Reading a nanobody interface on a cupin

This site poses a problem of mixed chemistry. Its strands and loops combine aromatic rings, which favor burial, with acidic side chains and exposed backbone, which need hydrogen-bond partners when water is displaced. The target is a cupin from the Terrabacteria group, possibly one domain of a larger protein, and the binder is a nanobody. All structures and binding changes here come from computer prediction, with no laboratory measurement.

Target sequence: MAHDTSPADRLRSEGLRPTTWGNGPGDVYWAHDHEYDKVIVVERGSIRFGVGREGAPADLAAGDRLELPAGTRHDAVVGSDGVACLEAHLPAGHLAALRILAAGEW

Starting nanobody: QVQLVESGGGLVQAGGSLRLSCAVSGRTVSRFGMGWFRQAPGKEREFVAGISNSGGTIYVADSAKGRFTISRDNAKNSVYLQMDSLKPEDTALYYCAANNLGVPQHYDLPEEYDYWGQGTQVTVSS

Here is the predicted structure of the unmutated complex.
């Protein structure tokens, strides 16, 4: 089961309900936060997040995962080939910490 | 303080063309994802086309695909809707709208947009 499962199916097996979105090269999400926990997985392309008050960079490419606890300030710039992402929400407090996980680490 | 003013509407024969403009003031248009919506009498407001803050993403509603083109001109702080091959069913009040996050998650949902213009009337006669 684990060896040919799509990222969307892997998120569903964790009990998450992923939705998809995509954006073109250079698109900018200005800094914001949410009152819920958020999981993002890149399906295709790349995106650079700036995370926390200091804007620490998190560069995500296909298969990479970002876990954002509620209240975590973040912004983003879409890479030169665009991006397609999966996104799922959890109630606040379900993610223990901000985590950046490479494709093989989750 | 952010204001959006639409212009370029009018009366046009079926098959004709119009170009709508949305002039943004109070902030640079490059801040915003922008959308065009329309509302005919007795109908819900309907998404027409949207463009991201960088222009990297463009959506056009199925009803307008191949006929309408959205574009931006940051030097003029404006967004445009070029409407070709107009049909009587395109008759509506056309609004521009701005998303302050820069890229709407759902371009077709009015609640994604923070600022709205007052609209410009397009009337297409048969």
């Amino acid at each position: 089961m684990a060896h040919d499962t799509s990222p969307a199916d892997r998120l569903r097996s964790e009990g998450l309900r992923p939705t998809t979105w995509g954006n073109g090269p250079g698109d900018v999400y200005w800094a914001h936060d949410h009152e819920y926990d958020k999981v993002i997985v890149v399906e295709r392309g790349s995106i650079r997040f700036g995370v926390g008050r200091e804007g620490a960079p998190a560069d995500l490419a296909a298969g990479d995962r970002l876990e954002l606890p509620a209240g975590t300030r973040h912004d983003a710039v879409v890479g030169s080939d665009g991006v397609a992402c999966l996104e799922a929400h959890l109630p606040a407090g379900h993610l223990a910490a901000l985590r950046i996980l490479a494709a093989g680490e989750w | 303080q952010v204001q959006l003013v639409e212009s370029g509407g009018g009366l046009v024969q079926a098959g004709g063309s119009l170009r709508l403009s949305c002039a943004v003031s109070g902030r640079t248009v490059s801040r915003f994802g922008m959308g065009w919506f329309r509302q005919a009498p007795g109908k819900e407001r309907e998404f027409v086309a949207g463009i991201s803050n960088s222009g990297g993403t463009i959506y056009v509603a199925d009803s307008a695909k191949g006929r309408f083109t959205i574009s931006r001109d940051n030097a003029k702080n404006s967004v445009y809707l070029q409407m070709d091959s107009l049909k009587p069913e395109d008759t509506a009040l056309y609004y521009c709208a701005a998303n302050n996050l820069g890229v709407p998650q759902h371009y077709d949902l009015p609640e994604e947009y923070d600022y709205w213009g007052q609209g410009t009337q397009v009337t297409v006669s048969s």

Numbering is sequential along each chain, with no antibody scheme. The nanobody starts with its CDR1 loop at target W30, CDR2 around target D27, and CDR3 across target Y29, reaching H32 and E87. Each step mutates the running best, initially this starting design, and is compared with it.

1. Problem: What follows from S52L, S54N and G56I in CDR2, with N100R in CDR3? Solution: The set is predicted to be strongly deleterious. Binder S52, S54 and G56 all hydrogen-bond to target D27, while N100 only grazes target W30. The variant cannot be placed reliably, perhaps partly because leucine cannot donate a hydrogen bond to that carboxylate. The starting design stays.

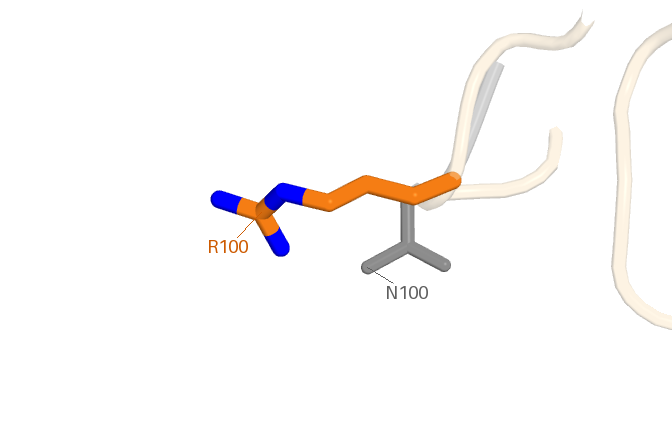
N100R is overlaid on the earlier pose, old side chain gray and new orange, with no target residue (blue in these close-ups) near enough to draw. In every panel, a dashed line is a polar contact in that particular model; the text counts only contacts that most of the models share.

2. Problem: How does the binder fare with R31W in CDR1, N53M in CDR2 and G102L in CDR3? Solution: It is predicted to bind far more weakly. Binder R31 lies against target W30, N53 hydrogen-bonds to the target V28 backbone, and G102 skims both. No dependable complex emerges, so crowding where glycine sat is only a possibility.

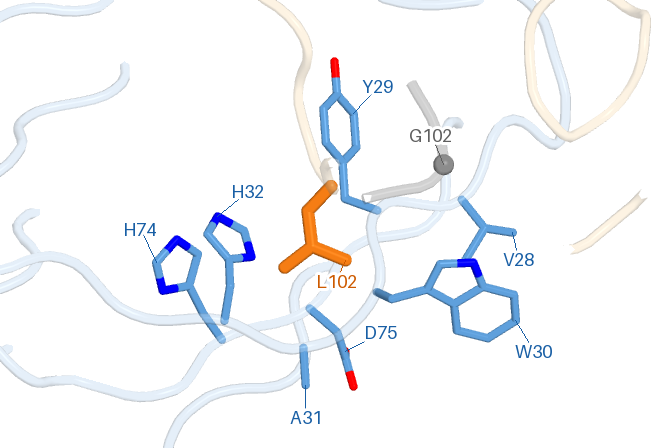
G102L is overlaid on the earlier pose near target V28, Y29 and W30.

3. Problem: What do S52H in CDR2 and L101W and V103Q in CDR3 do? Solution: A strongly deleterious effect is predicted. Binder L101 and V103 both rest on target Y29, and S52 bonds to target D27. The new binding mode is uncertain; a bulky indole and a polar amide may fit poorly where smaller aliphatic groups sat.

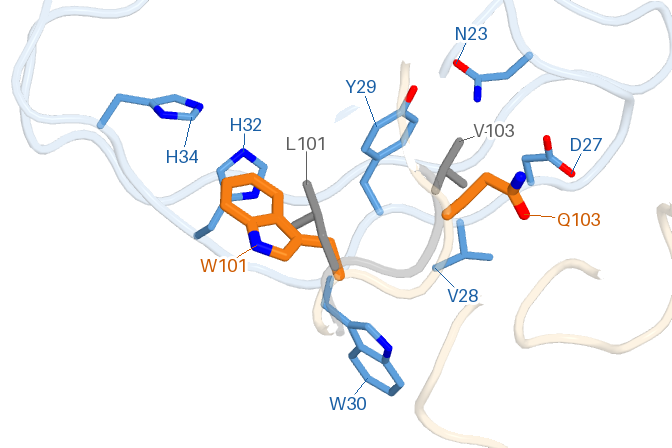
L101W and V103Q are shown with target N23, Y29, W30 and H32.

4. Problem: What is the effect of R31K in CDR1, G56A in CDR2 and Q105H in CDR3? Solution: The combination is predicted to be neutral. Binder K31 keeps arginine's contacts with target W30. A56 trades a backbone hydrogen bond to target D27 for contact with target G24 and P25, and H105 trades the bond to target E87 for packing on target W21 and Y29. Gains and losses may cancel, and the starting design stays.

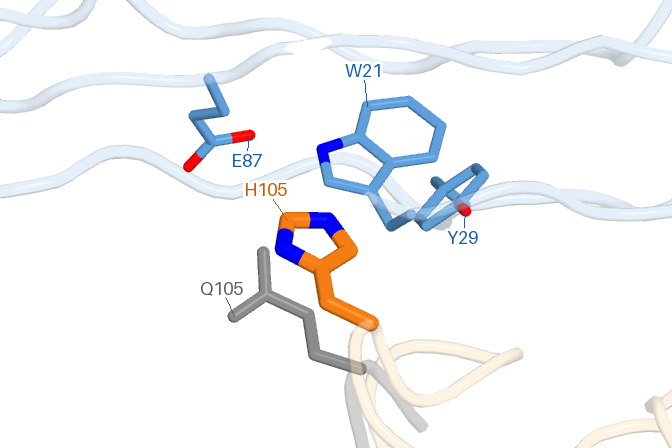
Q105H is shown with target W21, Y29 and E87.

5. Problem: What happens with S54Y and T57P in CDR2, plus L101N and G102S in CDR3? Solution: Predicted binding is much weaker, with no trustworthy placement. Binder S54 and T57 had bonded to target D27, L101 covered target Y29 and H32, and G102 was barely involved. Proline lacks both threonine's hydroxyl and a backbone NH, and asparagine removes a hydrophobic group; either could contribute.

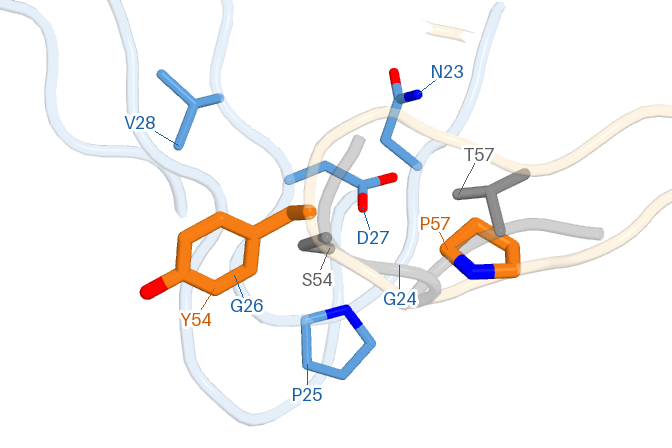
S54Y and T57P are overlaid on the earlier pose beside target G24, P25 and D27.

6. Problem: How do R31Y in CDR1 and G55S in CDR2 affect the design? Solution: The pair is predicted to be beneficial. Binder Y31 preserves the packing and backbone hydrogen bond at target W30. S55 bonds to target D27 through both backbone and side chain, where glycine hardly reached it. Neighboring bonds rearrange, and binder Y59 gains one to target N23. The added hydroxyl is a plausible cause, though untested alone. This becomes the running best.

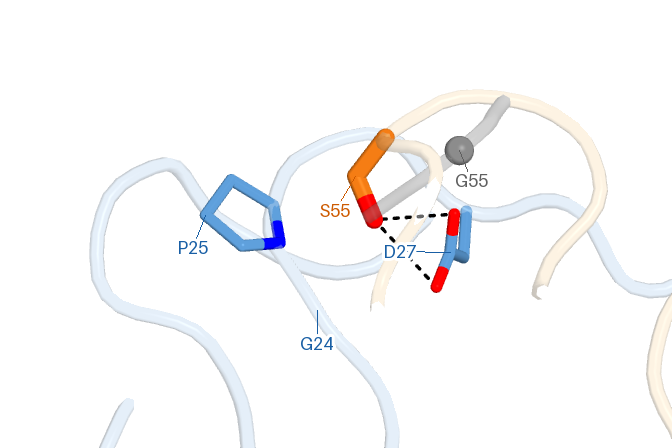
G55S is shown with target G24, P25 and D27.

7. Problem: What comes of S54D and G56D in CDR2, with L101P and G102V in CDR3? Solution: The variant is predicted to bind far more weakly and has no reliable pose. Binder S54 had bonded to target G26 and D27, L101 paired backbones with target W30, and both glycines made only glancing contact. The new carboxylates may repel D27, and proline cannot donate a backbone hydrogen bond. The step 6 design stays.

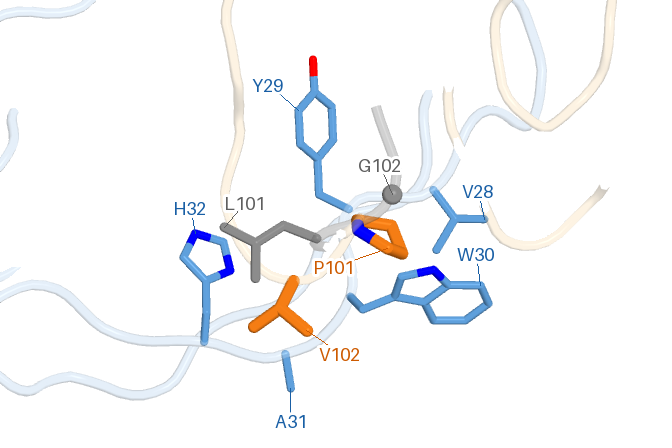
L101P and G102V are overlaid on the earlier pose beside target V28, W30 and H32.

8. Problem: What results from Y31R in CDR1, S52G and T57S in CDR2, and N100D in CDR3? Solution: Tighter binding is predicted. Binder G52 gives up serine's bond to target D27, but S57 bonds to target N23, D27 and the G24 backbone, where threonine had become only a loose contact. The smaller residues may let CDR2 settle closer. Binder positions 31 and 100 keep their contacts with target W30. All four mutations enter the running best.

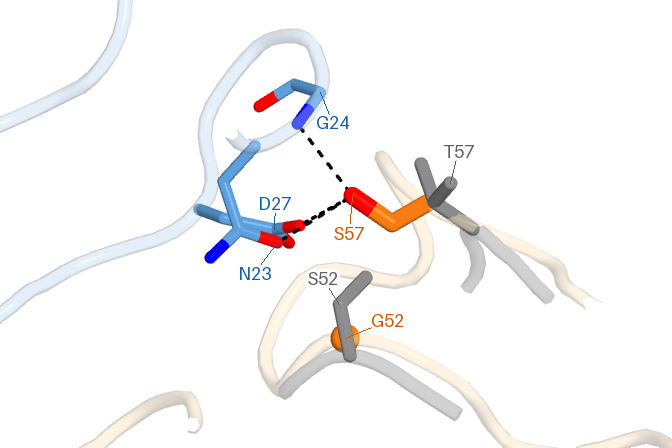
T57S and S52G are shown with target N23, G24 and D27.

9. Problem: How does the design respond to S54L in CDR2 and L101F in CDR3? Solution: These mutations are predicted to be deleterious. Binder L54 gains contact with target V28 but loses serine's hold on target G26, and binder S57 releases target N23. F101 reproduces leucine's contacts with target W30 and H32. The visible changes center on CDR2, although neither mutation is isolated.

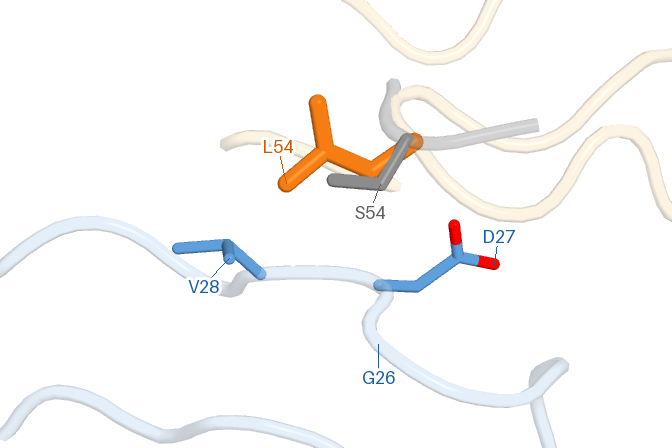
S54L is shown with target G26, D27 and V28.

10. Problem: What do N53K in CDR2 and V103F in CDR3 bring? Solution: The prediction is strongly deleterious. Binder N53 had touched target V28 and bonded to its backbone, while V103 nestled against target N23, D27 and Y29. The variant finds no convincing placement, possibly because a phenyl ring overfills valine's space.

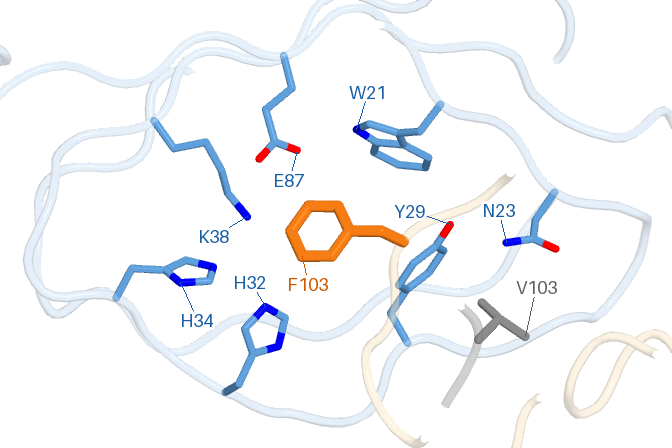
V103F is overlaid on the earlier pose among target W21, N23, Y29 and H32.

11. Problem: What is the outcome of S55K in CDR2 with Q105W in CDR3? Solution: Much weaker binding is predicted. Binder K55 leans on target G26 and loses the backbone bond to target D27, so a positive charge near that acid does not guarantee a salt bridge. W105 covers target W21 and Y29 but drops the bond to target E87. H105 made that trade in a neutral variant, so tryptophan's bulk or the lysine may explain the difference.

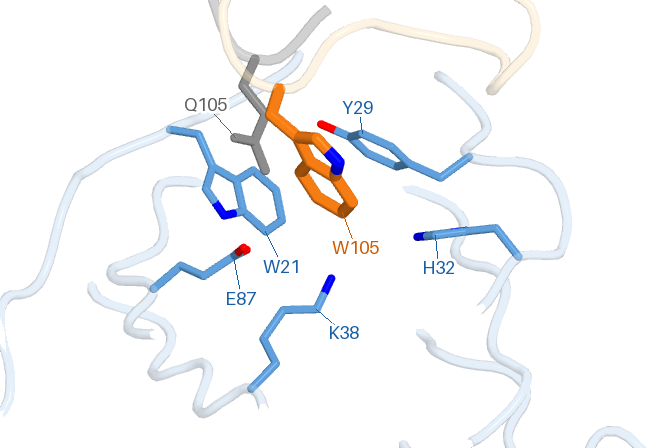
Q105W is shown with target W21, Y29 and E87.

12. Problem: What follows from G52F in CDR2, with Q105Y and H106N in CDR3? Solution: The set is predicted to be strongly deleterious, and its pose is unresolved. Binder G52 and H106 had only brushed target D27 and T20, respectively, while Q105 engaged target W21 and E87. A residue with little contact can still lack room for a ring, as may be true at 52.

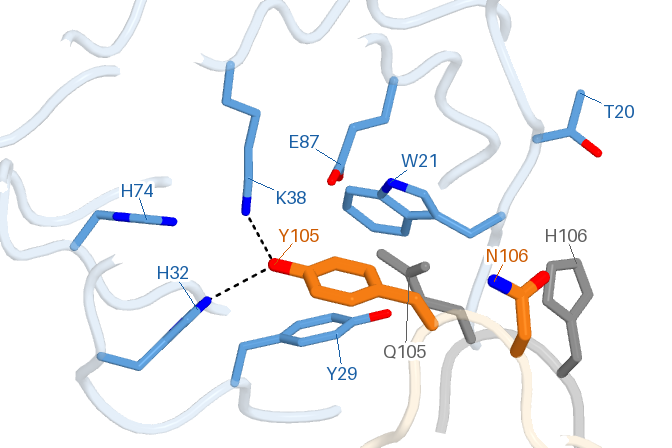
Q105Y and H106N are shown with target T20, W21, Y29 and E87.

13. Problem: How do L101V and Y107F, both in CDR3, fare? Solution: The binder is predicted to bind more weakly. Its V101 keeps leucine's contacts with target W30 and H32 and adds Y29. F107, lacking tyrosine's hydroxyl, loses the bond to target N23 and most of its contact there. Binder S57 also releases N23, though Y59 bonds to it instead. The missing hydroxyl may contribute. The step 8 design stays.

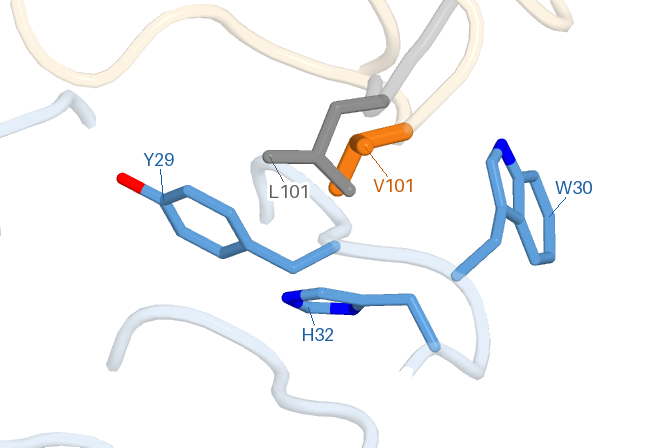
L101V is shown with target Y29, W30 and H32.

14. Problem: What happens when CDR2 receives N53I, G56I and S57N? Solution: The change is predicted to be beneficial. Binder I53 gives up the bond to the target V28 backbone, but lies against V28 and W30 and bonds through its own backbone to target D27. N57 bonds to D27 and the target G24 and P25 backbones, while binder Y59 takes over at target N23. I56 loses its D27 bond and just grazes P25. Hydrophobic cover beside a well-placed amide may explain the gain. This becomes the running best.

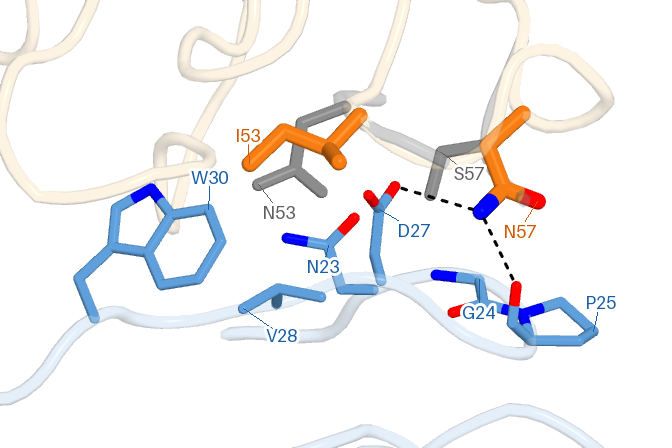
S57N and N53I are shown with target G24, P25, D27, V28 and W30.

15. Problem: What do G52D and Y59M in CDR2 do alongside V103T and Q105N in CDR3? Solution: Predicted binding falls sharply, with no credible complex. Aspartate puts a negative charge near target D27, and methionine cannot replace binder Y59's bonds to target N23 and G24. Threonine adds polarity against target Y29, and asparagine may fall short of target E87. Any of these could matter.

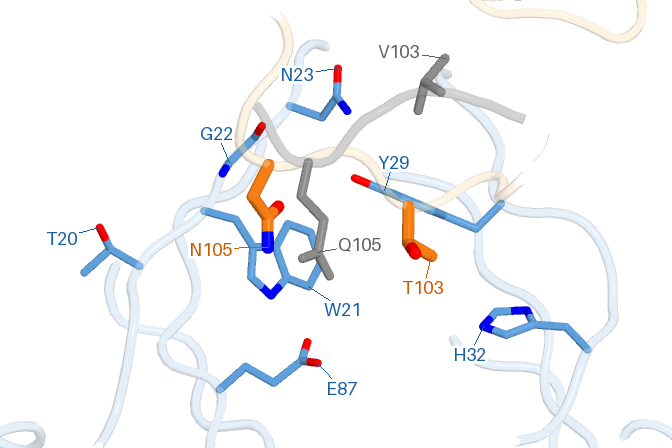
V103T and Q105N are overlaid on the earlier pose near target W21, N23, Y29 and E87.

16. Problem: What is the effect of V103I and Y107F in CDR3? Solution: The pair is predicted to be strongly deleterious. Binder I103 keeps valine's contacts with target N23, D27, V28 and Y29, and residue 107 is peripheral before and after. Binder I53 slips off V28, but the contacts do not explain so large a loss.

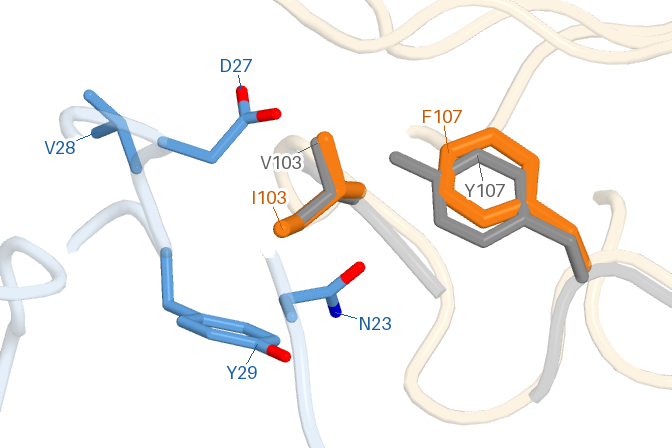
V103I and Y107F are shown with target N23, D27, V28 and Y29.

17. Problem: What results from R31G in CDR1, with N57F and Y59R in CDR2? Solution: Far weaker binding is predicted, and the placement is uncertain. Glycine removes the side chain resting on target W30. Phenylalanine cannot reproduce the amide's bonds to target G24, P25 and D27, and arginine may miss tyrosine's partners, target N23 and G24.

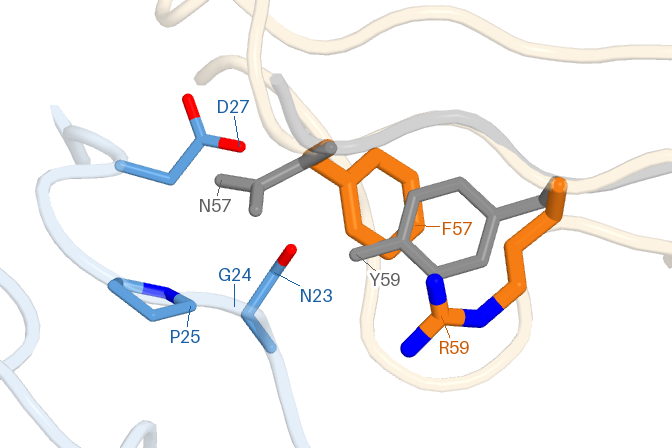
N57F and Y59R are overlaid on the earlier pose beside target N23, G24, P25 and D27.

18. Problem: How does the binder fare with G52L and N57I in CDR2, plus D100G and L101F in CDR3? Solution: A strongly deleterious effect is predicted, without a dependable pose. Binder D100 had barely met target W30, and phenylalanine kept L101's contacts in step 9. Suspicion falls more on leucine crowding target D27 and isoleucine removing N57's hydrogen bonds.

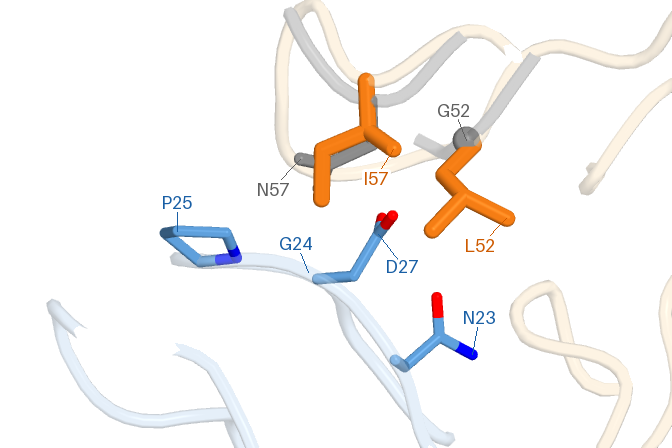
N57I and G52L are overlaid on the earlier pose beside target N23, G24, P25 and D27.

The best design overall comes from step 14 and differs from the start by S52G, N53I, G55S, G56I, T57N and N100D. It is predicted to bind much more tightly, with a confidently modelled interface.

Final nanobody: QVQLVESGGGLVQAGGSLRLSCAVSGRTVSRFGMGWFRQAPGKEREFVAGIGISSINIYVADSAKGRFTISRDNAKNSVYLQMDSLKPEDTALYYCAANDLGVPQHYDLPEEYDYWGQGTQVTVSS

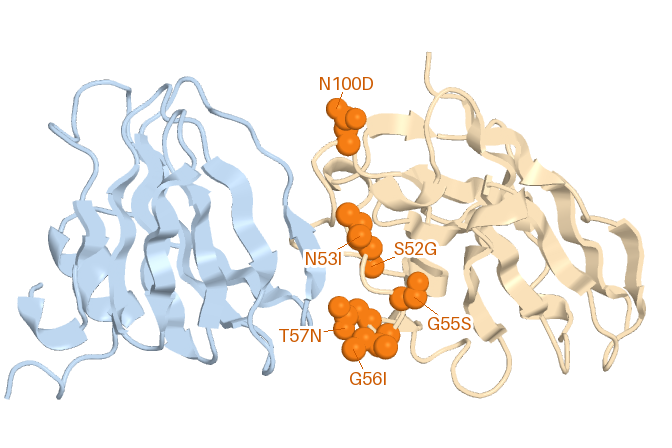
The final complex has the target in pale blue, the binder in pale orange, and side chains that differ from the start as orange spheres.

Because mutations always come in groups, what this target wants is an inference. In CDR2, the predictions favor compact, uncharged polar residues facing target G24 through D27: serine at 54 and 55, and asparagine or serine at 57. They also favor glycine at 52, isoleucine at 53 against target V28 and W30, and tyrosine at 59 bonding to target N23. Binder position 31 accepts arginine, lysine or tyrosine against W30.

In CDR3, the predictions favor keeping L101 and V103, which pair backbones with target W30 and V28 and cover H32 and Y29. Q105 bonds to target E87 and joins H106 against target W21, while the P104 backbone bonds to target N23. They argue against acids beside target D27, bulk at binder 52, 54 or 102, nonpolar residues at 57, large aromatics at 105, and even modest changes to V103 or Y107.